Tuning an antibody against an acyl carrier-related protein from Dorea

The target is a peptide maturation system acyl carrier-related protein from Dorea, or possibly one domain of it. The site spans helices and neighboring loops, where hydrophobic side chains lie among charged ones, many of them lysines and arginines.

The target sequence is: MEIEKKLEDIFRYVGIDFGVNEKLRGENLLGIKIGLKARDLLIIYLKIEKMFKIKIPEKAIVNGEFNTYWSILNIIKNEKGIK

The starting antibody Fv is: VH: QVQLQQSDAELVKPGASVKISCKASGYTVTGYLMHWVKQKPEQGLEWIGYITPYDGVAKYNEKFKGKATLTADKSSSTAYMQLNSLTSEDSAVYFCKMQKEDYWGQGTTLTVSS VL: DIVMTQSQKFMSTSLGNRVSVTCKASQNDDDILAWFQQKPGQSPKTLIYSEFFRNSGVPDRFTGSGSGTDFTLTINNVQSEDLAEYFCQQFYSLPYTFGGGTKLEIK

Co-folded model of the target and the binder:
Amino acid sequence: MEIEKKLEDIFRYVGIDFGVNEKLRGENLLGIKIGLKARDLLIIYLKIEKMFKIKIPEKAIVNGEFNTYWSILNIIKNEKGIK
Amino acid sequence: QVQLQQSDAELVKPGASVKISCKASGYTVTGYLMHWVKQKPEQGLEWIGYITPYDGVAKYNEKFKGKATLTADKSSSTAYMQLNSLTSEDSAVYFCKMQKEDYWGQGTTLTVSS
Amino acid sequence: DIVMTQSQKFMSTSLGNRVSVTCKASQNDDDILAWFQQKPGQSPKTLIYSEFFRNSGVPDRFTGSGSGTDFTLTINNVQSEDLAEYFCQQFYSLPYTFGGGTKLEIK
Repeated sequence: MEIEKKLEDIFRYVGIDFGVNEKLRGENLLGIKIGLKARDLLIIYLKIEKMFKIKIPEKAIVNGEFNTYWSILNIIKNEKGIK
Repeated sequence: QVQLQQSDAELVKPGASVKISCKASGYTVTGYLMHWVKQKPEQGLEWIGYITPYDGVAKYNEKFKGKATLTADKSSSTAYMQLNSLTSEDSAVYFCKMQKEDYWGQGTTLTVSS
Repeated sequence: DIVMTQSQKFMSTSLGNRVSVTCKASQNDDDILAWFQQKPGQSPKTLIYSEFFRNSGVPDRFTGSGSGTDFTLTINNVQSEDLAEYFCQQFYSLPYTFGGGTKLEIK
């Protein structure tokens, strides 16, 4: 709930409101429907680490898990020990 | 490329309503935010709110609730802002701006004169 | 609401100089801030977003810095085309408020 709200705030800054556009949460962030760019992912990455006070695991990046709203939410929950 | 074309300047009487349009052309991305910004000479810029044209949902600066109504027509890629109960304080240039990219409309000048 | 204060409304400089435009937030805004340039009779143009990232086509003589409540737009090697008004805007919380603006002139 609160994690979702903070994540939605971060995405809103880069121009997408996943609180409103829930049907898009499973879409690839770099895909045509969402249309984010690599620089947007960098902004999101930095804001996530700062706002949630976590370090995103290198393994998650290498495994391609930083690519949708849902997969990023899972990374955050895992790093904070939330099921 | 992407362009935001706003409707022409308006001269209206106090108490009237006006509806300003912002048409996006050359744009196909689904999940964008369309912002509206007010600029008065010597008073700077104020954020009015945004609309998500995909879902038609708007969020407002509390100061503009009741004054402004944001709507969108997804099929025509056009966002609208209606301003109600106009007073001289509403005289300004109004901009639409697409959040995802640095595209600003050209501005629509509203003059409210008795 | 977060109040964004640009304490200098006017600044004068000479071509080639370095200038700094400041913006102060009334609350810690978690470094979600943008800088805009507006030339007379034109729409605003984004210079810097997320405090550090230059927008496409913006010369590297424009840099953003700061954190917490204090933010700075630095213009190195000022050129004649930099004569404009500069605004900050916070994106930390609704409503997304702007600073009052700083007009840059050349002596």

Every structure and change in binding described here is computed, not measured. Numbering runs sequentially along each chain. Antibody residues are labeled heavy or light, and all others belong to the target. Each mutant is built on and compared with the reference, the best design so far.

We begin with heavy Gly31→Ala + heavy Tyr32→Phe + heavy Asp55→Ser + heavy Lys100→Asn, and predicted affinity is higher. In CDR-H1, the tyrosine only grazes Gly15, while phenylalanine settles against Gly15, Ile16, Gly35 and Leu36. The alanine, like the glycine, makes only glancing contact. In CDR-H2, serine turns a simple contact with Asn21 into a hydrogen bond. In CDR-H3, asparagine trades the lysine's bonds to the Gly15 and Ile34 backbones for one to Asp40. Better nonpolar packing plausibly helps, though no swap can be credited alone. All four enter the reference.

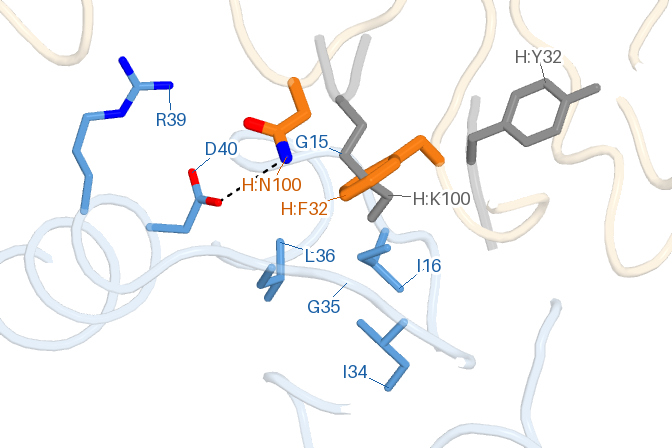
Heavy Lys100→Asn and heavy Tyr32→Phe, with old side chains gray, new ones orange, and target residues including Gly15, Leu36 and Asp40 blue. The close-ups each come from a single predicted structure, whose polar contacts are dashed; the description keeps to bonds found in a majority of the models.

Light Asp30→Tyr, in CDR-L1, comes out ahead in the prediction. The aspartate rests against Lys50, whereas the tyrosine reaches Met51 and hydrogen-bonds to Lys47 through its backbone. Nearby, the backbone of light Leu33 gains a bond to Tyr13. A ring probably suits the greasy methionine better than a carboxylate does. This mutant becomes the reference.

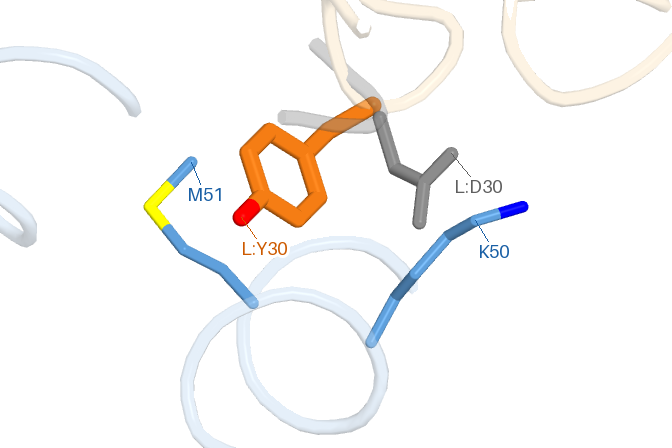
Light Asp30→Tyr beside target Lys50 and Met51.

With heavy Val29→Thr + heavy Tyr50→Lys + light Tyr92→Val + light Tyr96→Thr, predicted affinity is far lower. Heavy Thr29 sits more snugly against Lys33 and Ile34, but the tyrosines all leave gaps. Heavy Tyr50 leans on Arg12 and bonds to Asp17, while its replacement puts a positive charge beside Arg12, probably repelling it. In CDR-L3, light 92 loses Met51 and light 96 loses its hydrogen bond to Arg12. The salt bridge from heavy Lys59 to Asp17 also breaks. The blame cannot be divided, and the reference stands.

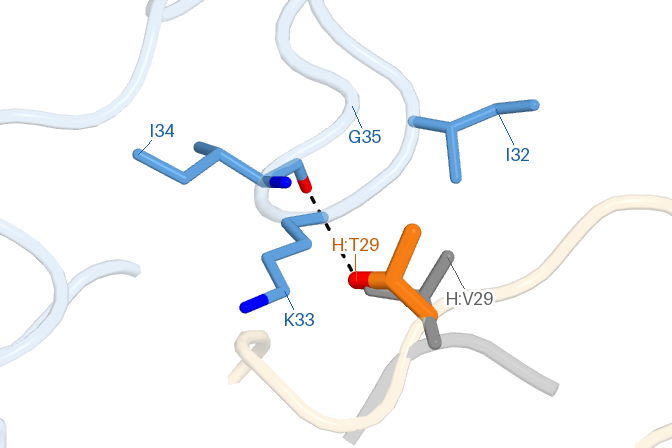
Heavy Val29→Thr near target Ile32, Lys33, Ile34 and Gly35.

Heavy Tyr54→Lys, in CDR-H2, falls behind in the prediction and is dropped. Lysine keeps the tyrosine's contact with Leu24 but not with Asn21, and heavy Thr52 and heavy Ser55 lose their hydrogen bonds to Asn21. A positive charge may also be unwelcome near Lys23.

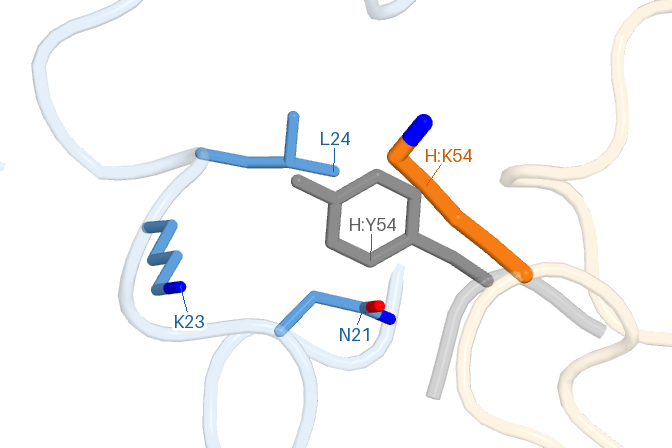
Heavy Tyr54→Lys with target Asn21, Lys23 and Leu24.

Heavy Leu33→Ile + heavy Ser55→Ile + light Tyr30→Phe + light Tyr96→Thr lowers predicted affinity. Heavy 33 keeps its contacts and adds Asp17, while heavy 55 exchanges its Asn21 bond for contact with Val20. Light 30 still meets Met51 but loses its backbone bond to Lys47, and light 96 again lets go of Arg12. The added packing seems not to repay the lost hydrogen bonds. None of these swaps is kept.

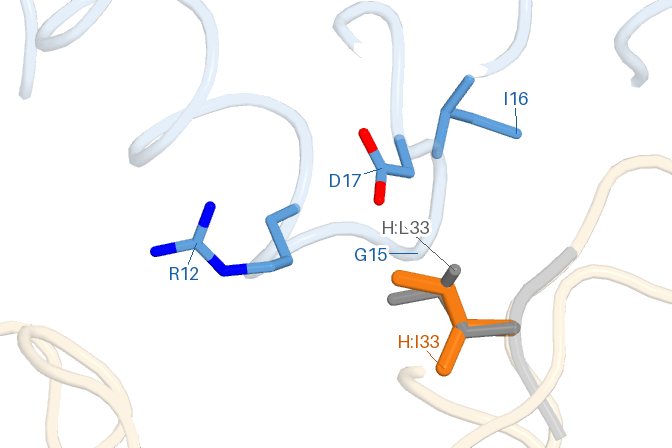
Heavy Leu33→Ile among target Arg12, Gly15, Ile16 and Asp17.

For light Phe53→Asn, predicted affinity is lower. This CDR-L2 ring covers a helical patch formed by Arg39, Leu42, Ile43 and Leu46, where asparagine finds no lasting contact. A small polar group is probably a poor cover for such a hydrophobic surface, and the phenylalanine stays.

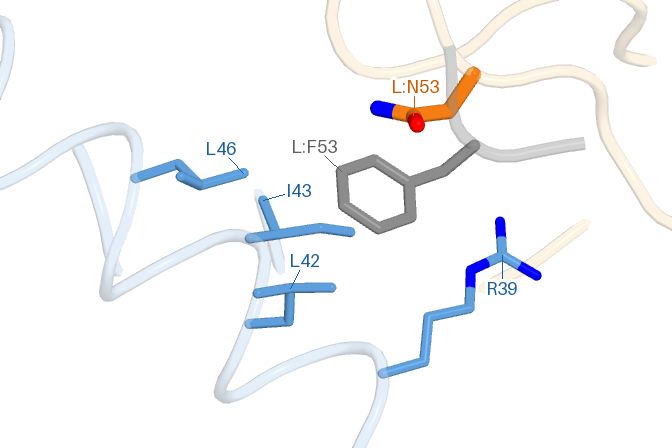
Light Phe53→Asn facing target Arg39, Leu42, Ile43 and Leu46.

The mutant heavy Tyr54→Gln + heavy Ser55→Ile + light Ile32→Glu + light Phe53→Ser comes out far behind in the prediction. Glutamine keeps Leu24 and bonds to Asn21, but heavy 52 and heavy 55 lose their own bonds to it. Light 32 retains Tyr13 and loses Lys47, and neighboring CDR-L1 backbone bonds to both disappear. Light 53 again leaves its hydrophobic patch. Several losses likely add up, and the reference is unchanged.

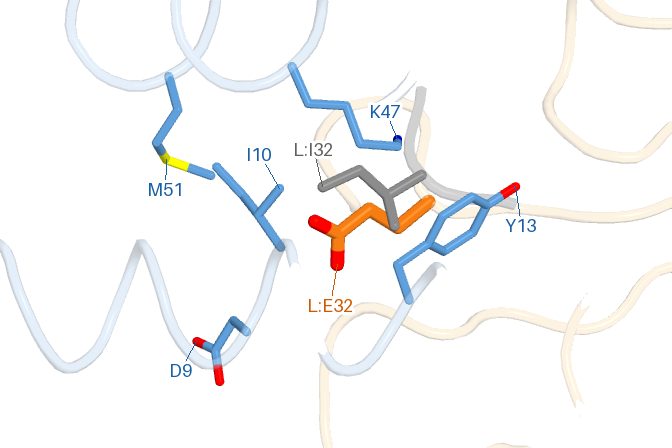
Light Ile32→Glu near target Asp9, Ile10, Tyr13 and Lys47.

Heavy Thr52→Asn gives a far lower predicted affinity and is discarded. The CDR-H2 threonine hydrogen-bonds to Asn21, while asparagine merely brushes Asp17, Val20 and Asn21. Heavy Ser55 also loses its Asn21 bond, and heavy Leu33 shifts from Arg12 to Asp17. Both side chains are polar, so threonine's compact, branched shape may be what matters.

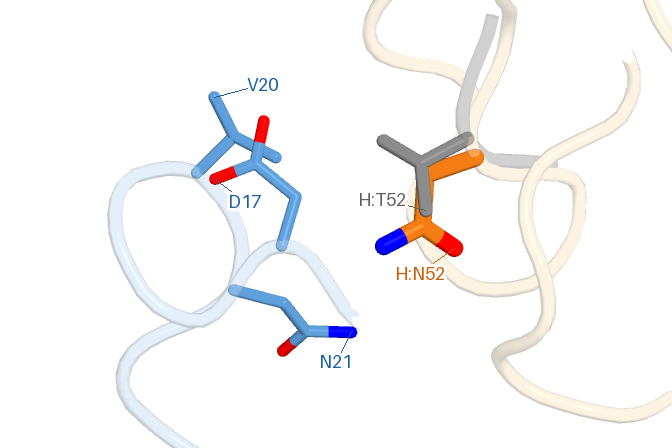
Heavy Thr52→Asn beside target Asp17, Val20 and Asn21.

With light Ile32→Met, predicted affinity is higher. Methionine preserves the isoleucine's contacts with Tyr13 and Lys47 and extends to Asp9 and Ile10. A longer, flexible, nonpolar chain appears to fill this space between helices better. The swap joins the reference.

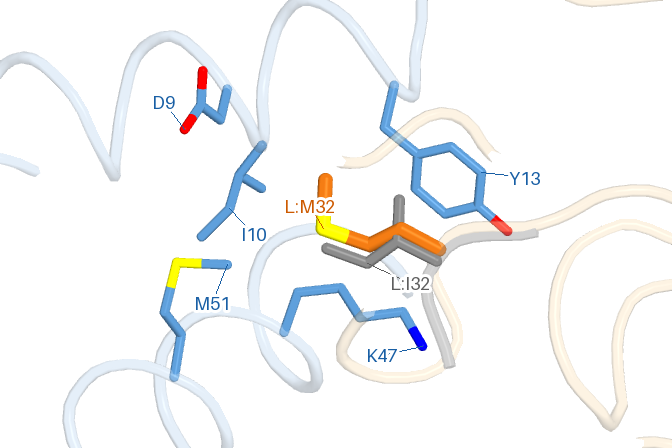
Light Ile32→Met among target Asp9, Ile10, Tyr13 and Lys47.

Heavy Tyr54→Glu leaves predicted affinity about the same and is not adopted. Glutamate keeps Asn21 and gives up Leu24. The bonds from heavy Thr52 and heavy Ser55 to Asn21 vanish here too, so their loss alone seems insufficient to explain the earlier setbacks. Charge may be what separates glutamate from lysine at this position.

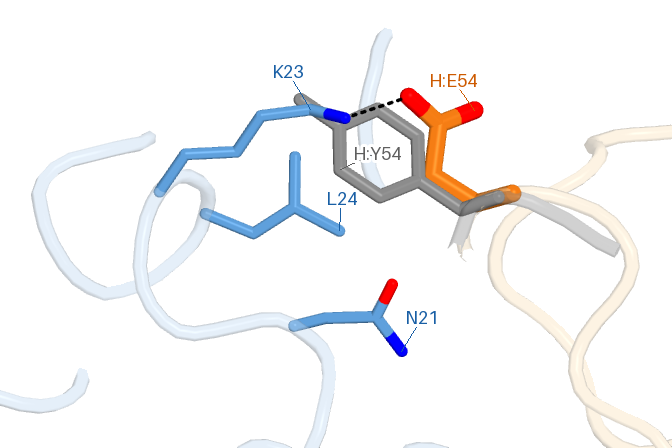
Heavy Tyr54→Glu with target Asn21, Lys23 and Leu24.

Light Asp31→Gly comes out roughly level in the prediction. The salt bridge to Lys50 goes, while the backbone bond to Lys47 survives and light Glu51 gains a salt bridge to Lys47. Either the original bridge is worth little or the new one compensates. The reference keeps its aspartate.

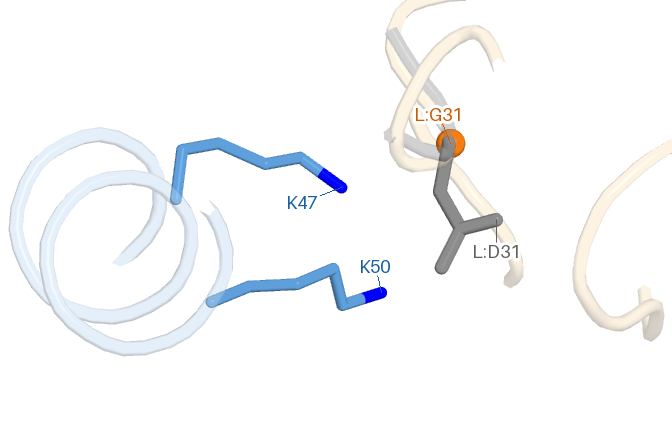
Light Asp31→Gly beside target Lys47 and Lys50.

After light Leu33→Ile, predicted affinity is essentially unchanged. Both residues bond to Tyr13 through the backbone, which probably explains why a similar side chain makes little difference. Leucine remains.

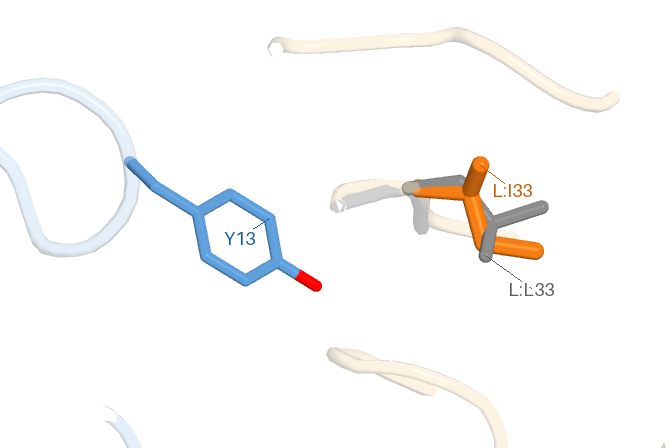
Light Leu33→Ile next to target Tyr13.

Light Met32→Trp comes out behind in the prediction. Tryptophan keeps Asp9, Ile10 and Lys47 and adds Met51, but loses Tyr13. Light Tyr30 also loses its hold on Lys47 and Lys50, and light Tyr92 parts from Met51. The rigid, bulky ring seems to crowd its neighbors, and methionine is retained.

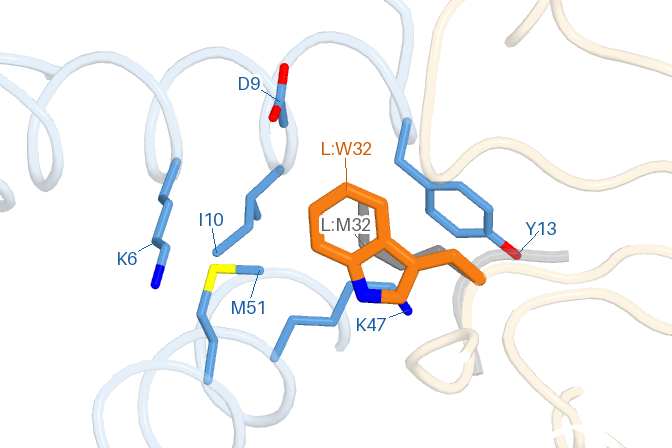
Light Met32→Trp among target Asp9, Ile10, Tyr13, Lys47 and Met51.

Heavy Phe32→His + heavy Leu33→Met + heavy Tyr54→Leu + light Tyr30→Leu about matches the reference in the prediction. Of the phenylalanine's partners, histidine keeps only Ile16, but it adds a bond to the Ile34 backbone. Methionine keeps the leucine's contacts and gains Ile16. Heavy 54 holds Leu24 without Asn21, and light 30 holds Lys47 and Met51 without Lys50. Gains and losses may cancel, and nothing is carried forward.

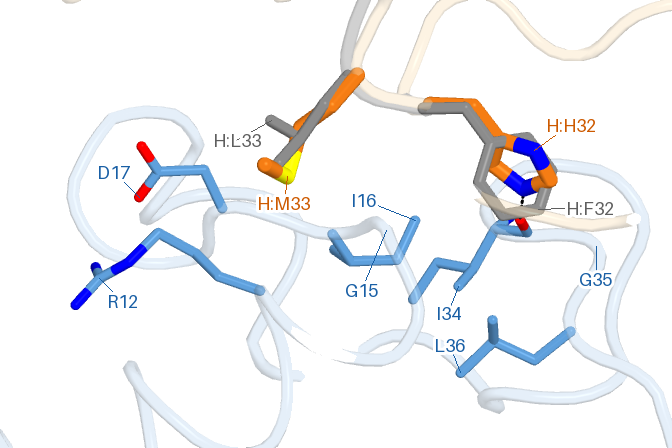
Heavy Phe32→His and heavy Leu33→Met near target Arg12, Gly15, Ile16 and Ile34.

Heavy Asn100→Gln makes no clear difference to predicted affinity. In the current reference, the asparagine only skims Val14, Arg39 and Asp40. Glutamine lies against Tyr13 and bonds to its backbone, so the contacts do not explain the lack of gain. Asparagine stays.

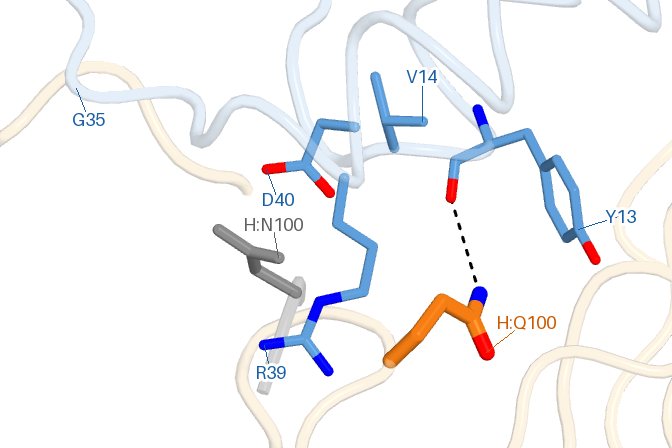
Heavy Asn100→Gln with target Tyr13, Val14, Arg39 and Asp40.

The best design overall carries heavy Gly31→Ala + heavy Tyr32→Phe + heavy Asp55→Ser + heavy Lys100→Asn + light Asp30→Tyr + light Ile32→Met. Its predicted affinity is far higher than the starting antibody's, and its interface is modelled with confidence.

Its sequence is: VH: QVQLQQSDAELVKPGASVKISCKASGYTVTAFLMHWVKQKPEQGLEWIGYITPYSGVAKYNEKFKGKATLTADKSSSTAYMQLNSLTSEDSAVYFCKMQNEDYWGQGTTLTVSS VL: DIVMTQSQKFMSTSLGNRVSVTCKASQNDYDMLAWFQQKPGQSPKTLIYSEFFRNSGVPDRFTGSGSGTDFTLTINNVQSEDLAEYFCQQFYSLPYTFGGGTKLEIK

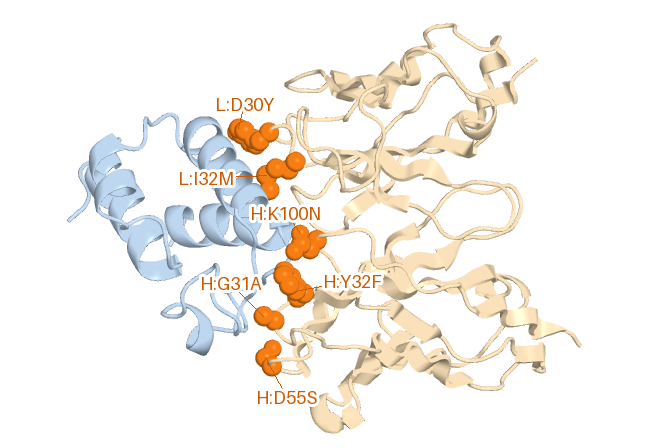
The whole final complex, with the target pale blue, the antibody pale orange and the side chains that differ from the start as orange spheres.

Against this target, the predictions favor well-fitted hydrophobic side chains on the helices. That means flexible methionine at light 32, touching both Tyr13 and Lys47, tyrosine over aspartate at light 30 beside Met51, and phenylalanine at light 53 across Leu42, Ile43 and Leu46. On the loops, they favor compact threonine at heavy 52 near Asn21. Grouped swaps give less direct support to phenylalanine at heavy 32 and to tyrosines at heavy 50 and light 96, around Arg12 and Asp17. Light 31, light 33 and heavy 100 tolerate the single swaps tried, and an extra hydrogen bond does not guarantee a predicted gain. The changes to avoid are tryptophan at light 32, a small polar residue at light 53, asparagine at heavy 52, and lysine at heavy 54 or, probably, heavy 50.